# Tuning a nanobody against an HPt domain protein

The target is an HPt domain-containing protein from the TACK group of archaea, and the sequence here may be just one domain of it.

Target: MSLVSKKETEEFLETLFRNRLTEAERILQQLTEKYPEDSRYLHALRGIYLSYVGEDKDSLLHTIYTNEIHRKNIRKIAEHFKTLEGLLGLNDRFFQAWQTVLSLVDKLPEPQKIKPQQTSYT

Starting nanobody: EVQLLESGGGLVQPGGSLRLSCAASGRTFRVLVMGWFRQAPGKGREFVATILGFEGERYYGDSVKGRFTISRDNSKNTAYLQMNSLRAEDTAVYYCAALALDLGPGVLNPGDLYWGQGTQVTVSS

The two are predicted to dock like this:
């Protein structure tokens, strides 16, 4: 079974975060054609694309990049996704895609459409 | 810091319906995932349903597919479990679970899995 790789995921996210939206969509289409059996993984990546383009403030991606404590907590969030996958009894590529995305946060450029909020701790 | 409160359990006849609610509360937080698990006496917790708040993806345990529906109201940080065509084997304590980020002032901890105290569902003639 051919599966989307971490490197292919990184390329898509980097393209998306640099606001190359037409190219990012093209990459998703190419991956969909290349990996017809990895549809759950690609469903997650397409959801990320749509939430990014639509500036969905309720998305996990928006939450991660607009909250200054999210970077400290990335490993814990990834561990919780793995815990949920185990509790669900699923070997589910959707959850694995999110684990991969979270593992890449430190390597990716800052997303141009998502601005960190200026935060005063009180 | 985040607390989950289940409600809506009770006694119902086979074939009946119940709707469970799970409300998350706390100071400043964001719920990422909500779900339901159940535990019959002397057994381990069994997965029932989950919903991803940010994507709307829904998952169901095999024993409840087609009978139970999970939904959520993000404005109230509340998940709902509609249970239809109930059977005696659905009798259990139903626990809500949530993965939530604690965003309170001075909080340096990561998000966590939170569990409610449970609500009893009894399906009996």
């Amino acid at each position: 079974m051919s599966l989307v790789s971490k490197k292919e995921t990184e390329e898509f996210l980097e393209t998306l975060f640099r606001n190359r939206l037409t190219e990012a969509e093209r990459i998703l289409q190419q991956l969909t054609e290349k990996y017809p059996e990895d549809s759950r993984y690609l469903h997650a990546l397409r959801g990320i694309y749509l939430s990014y383009v639509g500036e969905d403030k309720d998305s996990l991606l928006h939450t991660i990049y607009t909250n200054e404590i999210h970077r400290k907590n990335i490993r814990k969030i990834a561990e919780h996704f793995k815990t949920l996958e185990g509790l669900l009894g699923l070997n589910d590529r959707f959850f694995q895609a999110w684990q991969t995305v979270l593992s890449l946060v430190d390597k990716l450029p800052e997303p141009q459409k998502i601005k960190p909020q200026q935060t005063s701790y009180t | 810091e985040v607390q989950l409160l289940e409600s809506g359990g009770g006694l119902v006849q086979p074939g009946g319906s119940l709707r469970l609610s799970c409300a998350a509360s706390g100071r400043t937080f964001r719920v990422l995932v909500m779900g339901w698990f159940r535990q019959a006496p002397g057994k381990g917790r069994e997965f029932v349903a989950t919903i991803l708040g940010f994507e709307g993806e829904r998952y169901y345990g095999d024993s409840v597919k087609g009978r139970f529906t999970i939904s959520r109201d993000n404005s109230k940080n509340t998940a709902y479990l509609q249970m239809n065509s109930l059977r005696a084997e659905d009798t259990a304590v139903y626990y809500c679970a949530a993965l939530a980020l604690d965003l309170g002032p001075g909080v340096l901890n990561p998000g966590d899995l939170y569990w409610g105290q449970g609500t009893q569902v009894t399906v009996s003639s």

Residues are numbered sequentially along each chain, without an antibody numbering scheme. Every structure and outcome below is a computed prediction, with no experiment to confirm it.

The nanobody sits against a mostly helical surface. In CDR1, Arg30 forms a salt bridge with target Asp58. CDR2 sets Leu52 and Phe54 among the target's aromatic Phe81, Phe94 and Trp98, while binder Glu57 pairs with target Arg40. CDR3 reaches from target Thr63 to Leu84, and framework residues cover target Leu87 and Leu88. This design is the first lead, and each mutant is built on the current lead and compared with it.

## 1. Glu55 to Asp

Introducing Glu55 to Asp is predicted to lower binding. In CDR2, Glu55 only grazes target Gly47, Phe94 and Trp98. Aspartate keeps the charge on a shorter arm, but the mutant has no reliable pose to explain the loss.

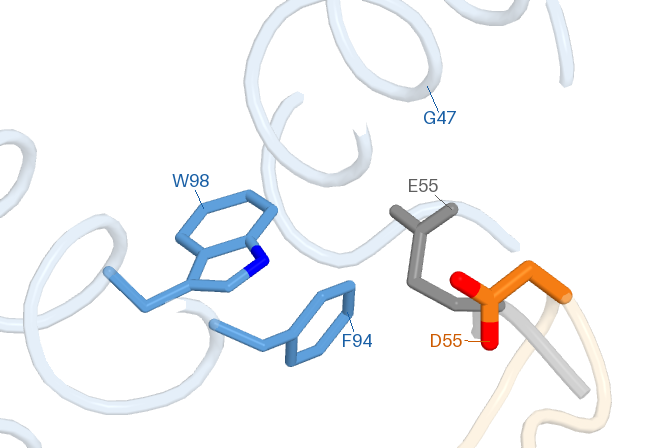
Glu55 to Asp, laid onto the earlier pose, with the old side chain gray, the new one orange, and target Gly47, Phe94 and Trp98 blue. These views use one predicted model apiece and draw its polar contacts as dashes; the text follows the consensus of the predictions, so the two can differ.

## 2. Leu101 to Ala

In the Leu101 to Ala mutant, predicted binding is diminished. This CDR3 leucine rests against target Thr63. Trimming it to a methyl group probably gives up useful packing, though the mutant's placement is uncertain.

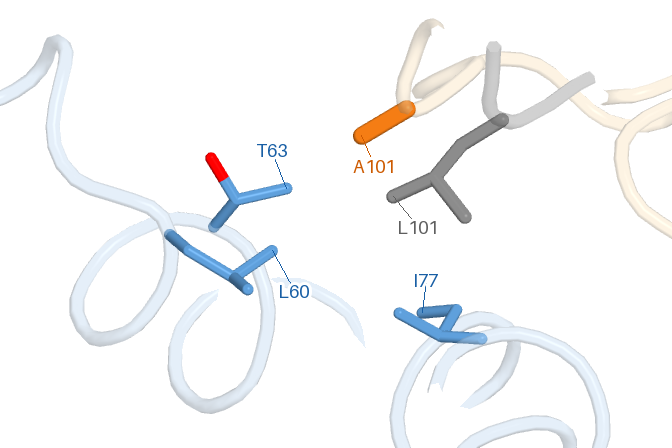
Leu101 to Ala, with target Leu60, Thr63 and Ile77.

## 3. Pro110 to Ile

The way I see it, Pro110 to Ile is a non-event for predicted binding, and the lead stays. Pro110 in CDR3 leans on target Asn73. Its rigid ring may be dispensable, but where isoleucine would sit is unresolved.

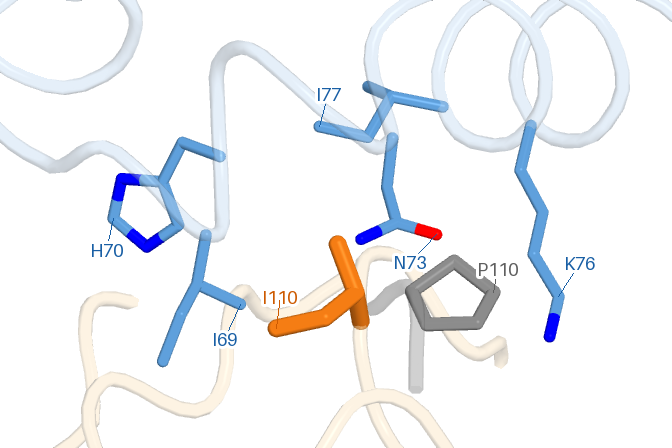
Pro110 to Ile, with target Asn73, Lys76 and Ile77.

## 4. Leu52 to Ile

With Leu52 to Ile, predicted affinity worsens. Leu52 in CDR2 lies against target Phe94. Isoleucine branches closer to the backbone and may fit that ring less well, a tentative reading without a dependable pose.

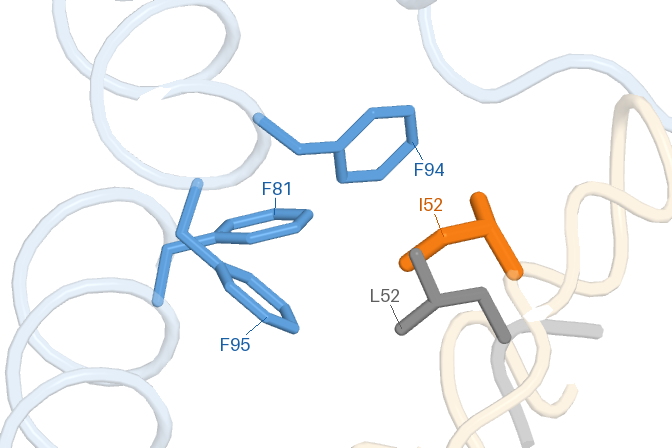
Leu52 to Ile, with target Phe81, Phe94 and Phe95.

## 5. Leu32 to Val

Leu32 to Val yields a binder expected to grip less firmly than the current lead. Leu32 in CDR1 meets target Leu60. The shorter valine may fall short of this hydrophobic partner, although the mutant cannot be placed with confidence.

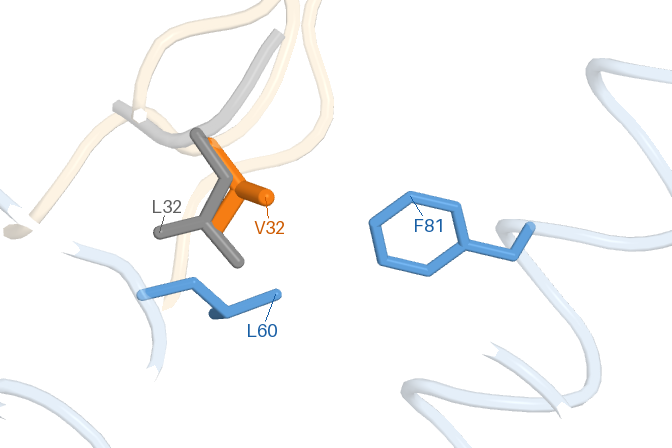
Leu32 to Val, laid onto the earlier pose, with target Leu60 and Phe81.

## 6. Val107 to Leu

Introducing Val107 to Leu is predicted to leave binding intact. Val107 in CDR3 just brushes target Ile69, and leucine finds no lasting contact. Neither seems to contribute much, and the lead keeps valine.

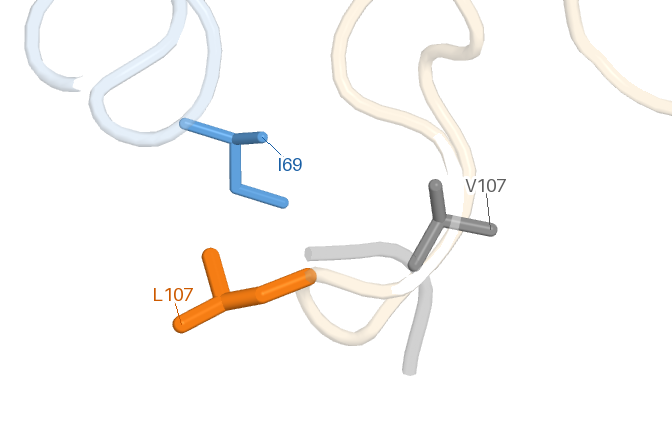
Val107 to Leu, with target Ile69.

## 7. Glu55 to Gln

In the Glu55 to Gln mutant, predicted binding is enhanced, making it the current lead. Where glutamate hovered, glutamine settles against target Gly47 and Phe94 and hydrogen bonds to target Trp98. Elsewhere, binder Leu32 gains target Phe81, the backbone of binder Asp102 hydrogen bonds to target His70, and binder Phe54 loses target Ser59.

A neutral amide is easier to bury than a carboxylate, which may be why this aromatic patch prefers glutamine to either acid.

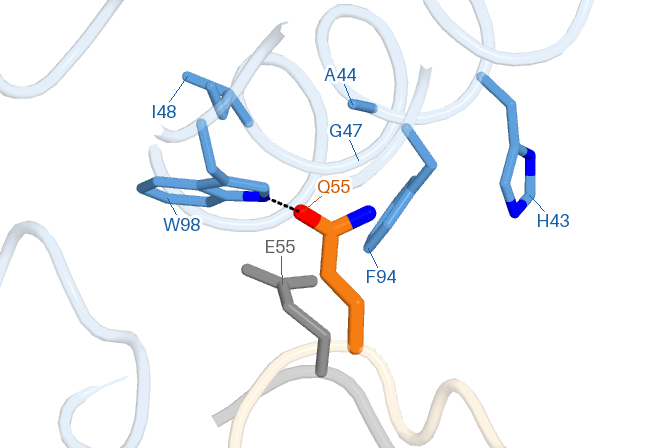
Glu55 to Gln, with target Gly47, Phe94 and Trp98.

## 8. Tyr59 to Lys

I read Tyr59 to Lys as a loss for predicted binding. In the current lead, this CDR2 tyrosine hydrogen bonds to target Arg40 and Asp92 and touches target Leu90. Lysine keeps the Leu90 contact and forms a salt bridge with Asp92, but drops the bond to Arg40. The new charge pair apparently cannot compensate, perhaps because target Arg40 is also positive.

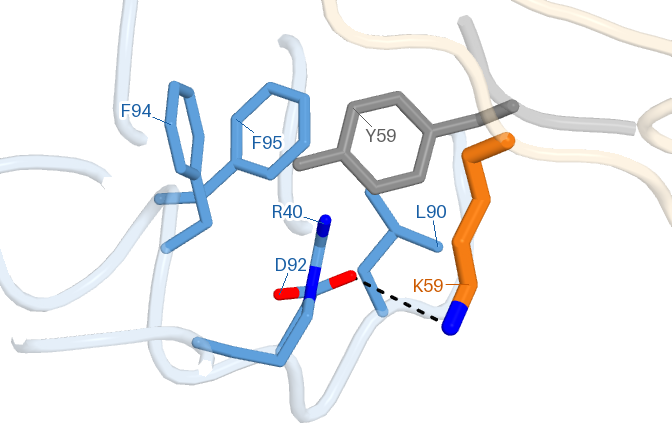
Tyr59 to Lys, with target Arg40, Leu90 and Asp92.

## 9. Leu101 to Asn

With Leu101 to Asn, computed affinity worsens sharply. In the current lead, Leu101 nestles against target His70 and Ile77. The mutant has no trustworthy pose, but a polar amide is probably a poor substitute for that hydrophobic packing.

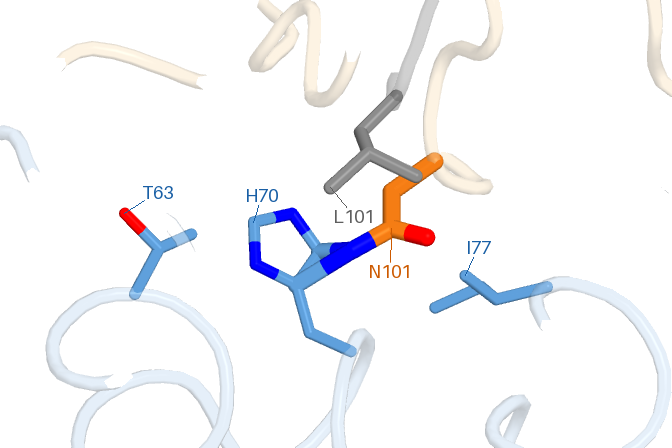
Leu101 to Asn, with target Thr63, His70 and Ile77.

## 10. Leu99 to Tyr

Leu99 to Tyr yields a binder predicted to grip far more firmly, and it becomes the current lead. Leu99 in CDR3 contacts target His80 and Phe81. Tyrosine lies against target His80 and Leu84 and adds a hydrogen bond to that histidine.

Binder Pro110 also gains target Ile77, while some contacts lapse, including the hydrogen bond from binder Gly111's backbone to target His80. The benefit plausibly comes from a side chain that offers both a broad ring and a polar tip.

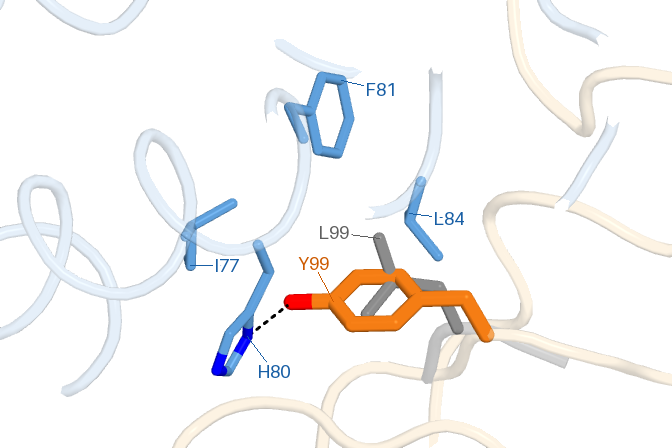
Leu99 to Tyr, with target His80, Phe81 and Leu84.

## 11. Pro105 to Thr

Introducing Pro105 to Thr is expected to lower binding. Neither residue holds a steady contact with the target from this CDR3 position, so direct contacts do not explain the drop. Proline may help hold the loop's shape.

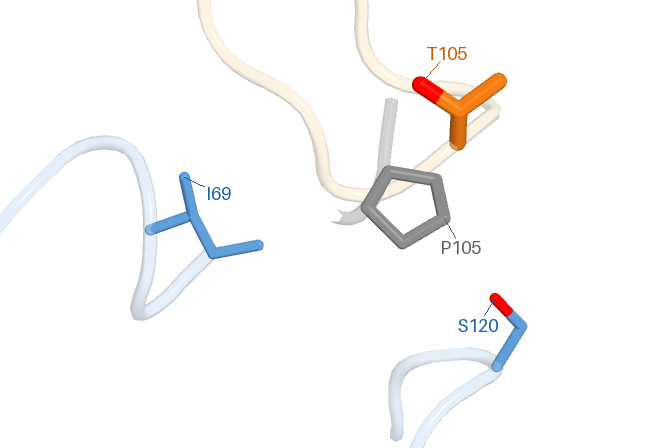
Pro105 to Thr, with target Ile69 and Ser120.

## 12. Leu52 to Ile

With Leu52 to Ile, now made in the current lead, predicted binding is again diminished. Both side chains touch target Leu90, Phe94 and Phe95, so no missing partner accounts for it. The repeated result suggests that shape matters here as well as greasiness.

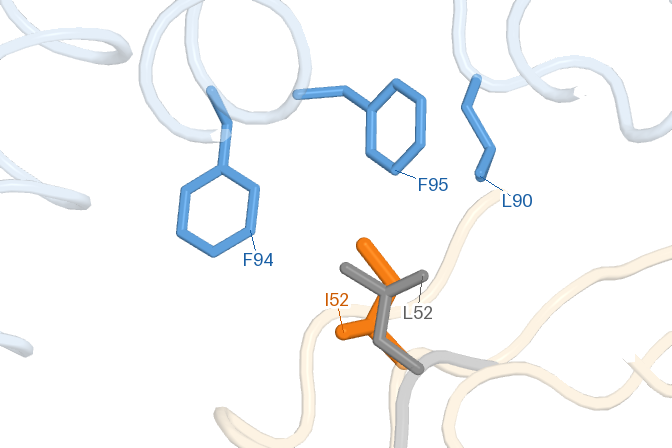
Leu52 to Ile, with target Leu90, Phe94 and Phe95.

## 13. Leu101 to Tyr

To my eye, Leu101 to Tyr is a large loss for predicted binding. Tyrosine keeps leucine's contact with target His70 but trades target Ile77 for Thr63, and binder Pro110 comes away from target Lys76 and Ile77. The ring may be too bulky for CDR3 to stay seated.

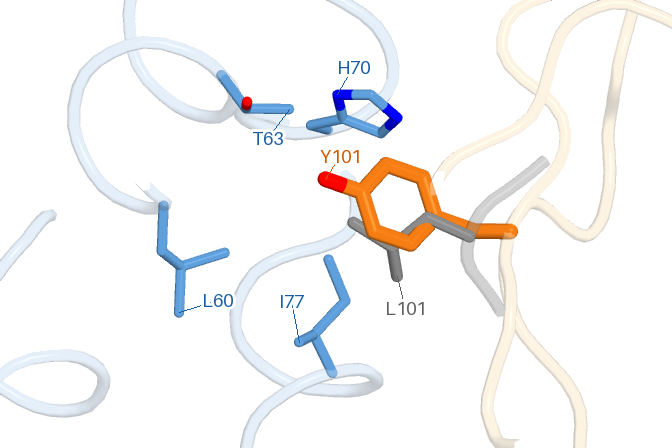
Leu101 to Tyr, with target Thr63, His70 and Ile77.

## 14. Asp102 to Thr

With Asp102 to Thr, predicted affinity improves, and this mutant takes over as the current lead. Asp102 in CDR3 hydrogen bonds through its backbone to target His70, whereas threonine only skims that residue. The contacts do not account for the gain; removing a charge or altering the loop's preferred shape might.

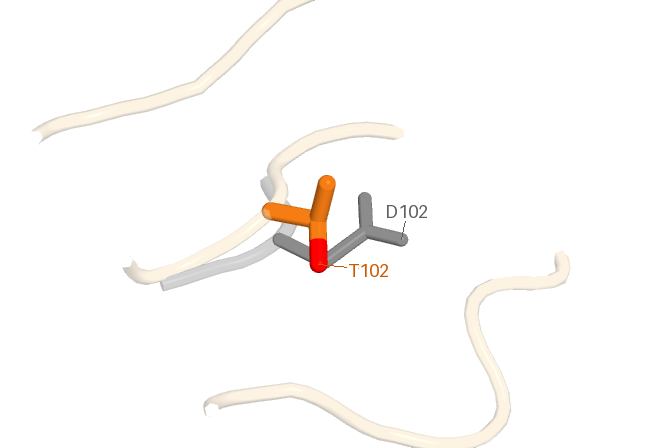
Asp102 to Thr, with no target residue close enough to draw.

## 15. Tyr99 to Lys

Tyr99 to Lys yields a binder modelled to grip far less firmly than the current lead. Lysine still reaches target His80 and Leu84, but lacks tyrosine's hydrogen bond to the histidine and its contact with target Phe81. The pose shifts, and binder Leu32 leaves target Leu60 and Phe81. A flexible, charged chain seems ill suited to this largely nonpolar spot.

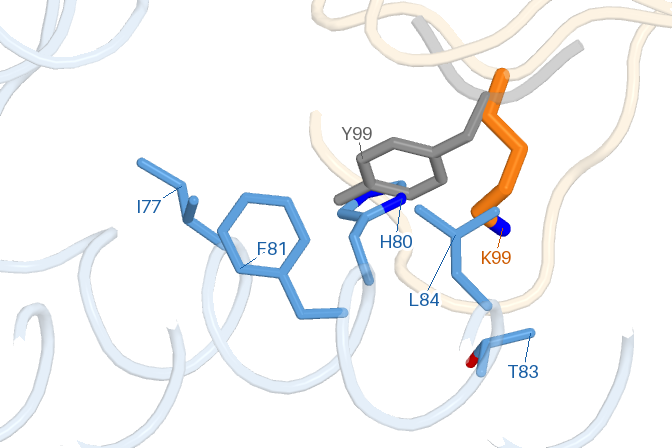
Tyr99 to Lys, with target His80, Phe81 and Leu84.

## What this target wants

The best design carries Glu55 to Gln, Leu99 to Tyr and Asp102 to Thr. It is predicted to bind far better than the start, with a confidently modelled interface.

Final nanobody: EVQLLESGGGLVQPGGSLRLSCAASGRTFRVLVMGWFRQAPGKGREFVATILGFQGERYYGDSVKGRFTISRDNSKNTAYLQMNSLRAEDTAVYYCAAYALTLGPGVLNPGDLYWGQGTQVTVSS

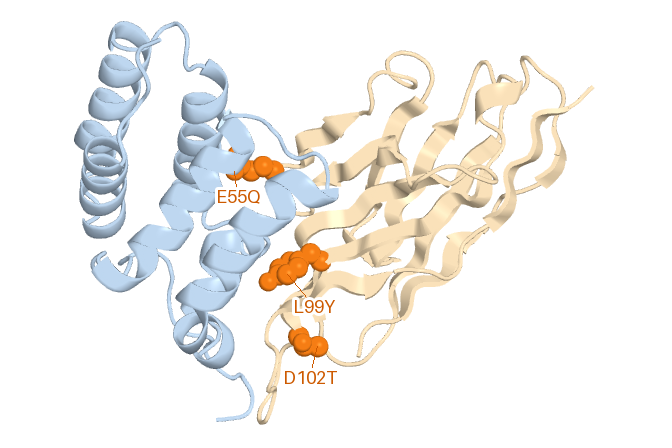
The final complex, with the target pale blue, the binder pale orange, and the side chains that differ from the start as orange spheres.

The predictions favor close hydrophobic packing supported by well-placed hydrogen bonds. In CDR3, that means tyrosine at 99 against target His80, Phe81 and Leu84, and leucine at 101 against target His70 and Ile77. In CDR2, it means leucine at 52 beside target Leu90, Phe94 and Phe95, and neutral glutamine at 55 bonding to target Trp98. Binder Leu32 suits target Leu60 and Phe81, and binder Tyr59 suits target Leu90 and Asp92. The binder's Thr102 and Pro105 are also favored, for less obvious reasons.

The nanobody's Arg30, Phe54 and Glu57 also line the interface, as do framework Phe37 and Phe47, though none was varied. Its positions 107 and 110 each tolerate the one substitution tried, the latter with an uncertain pose.

On the binder, the predictions argue against acids at 55, lysine at 59 or 99, the beta-branched valine at 32 or isoleucine at 52, and smaller, polar or bulkier replacements for Leu101.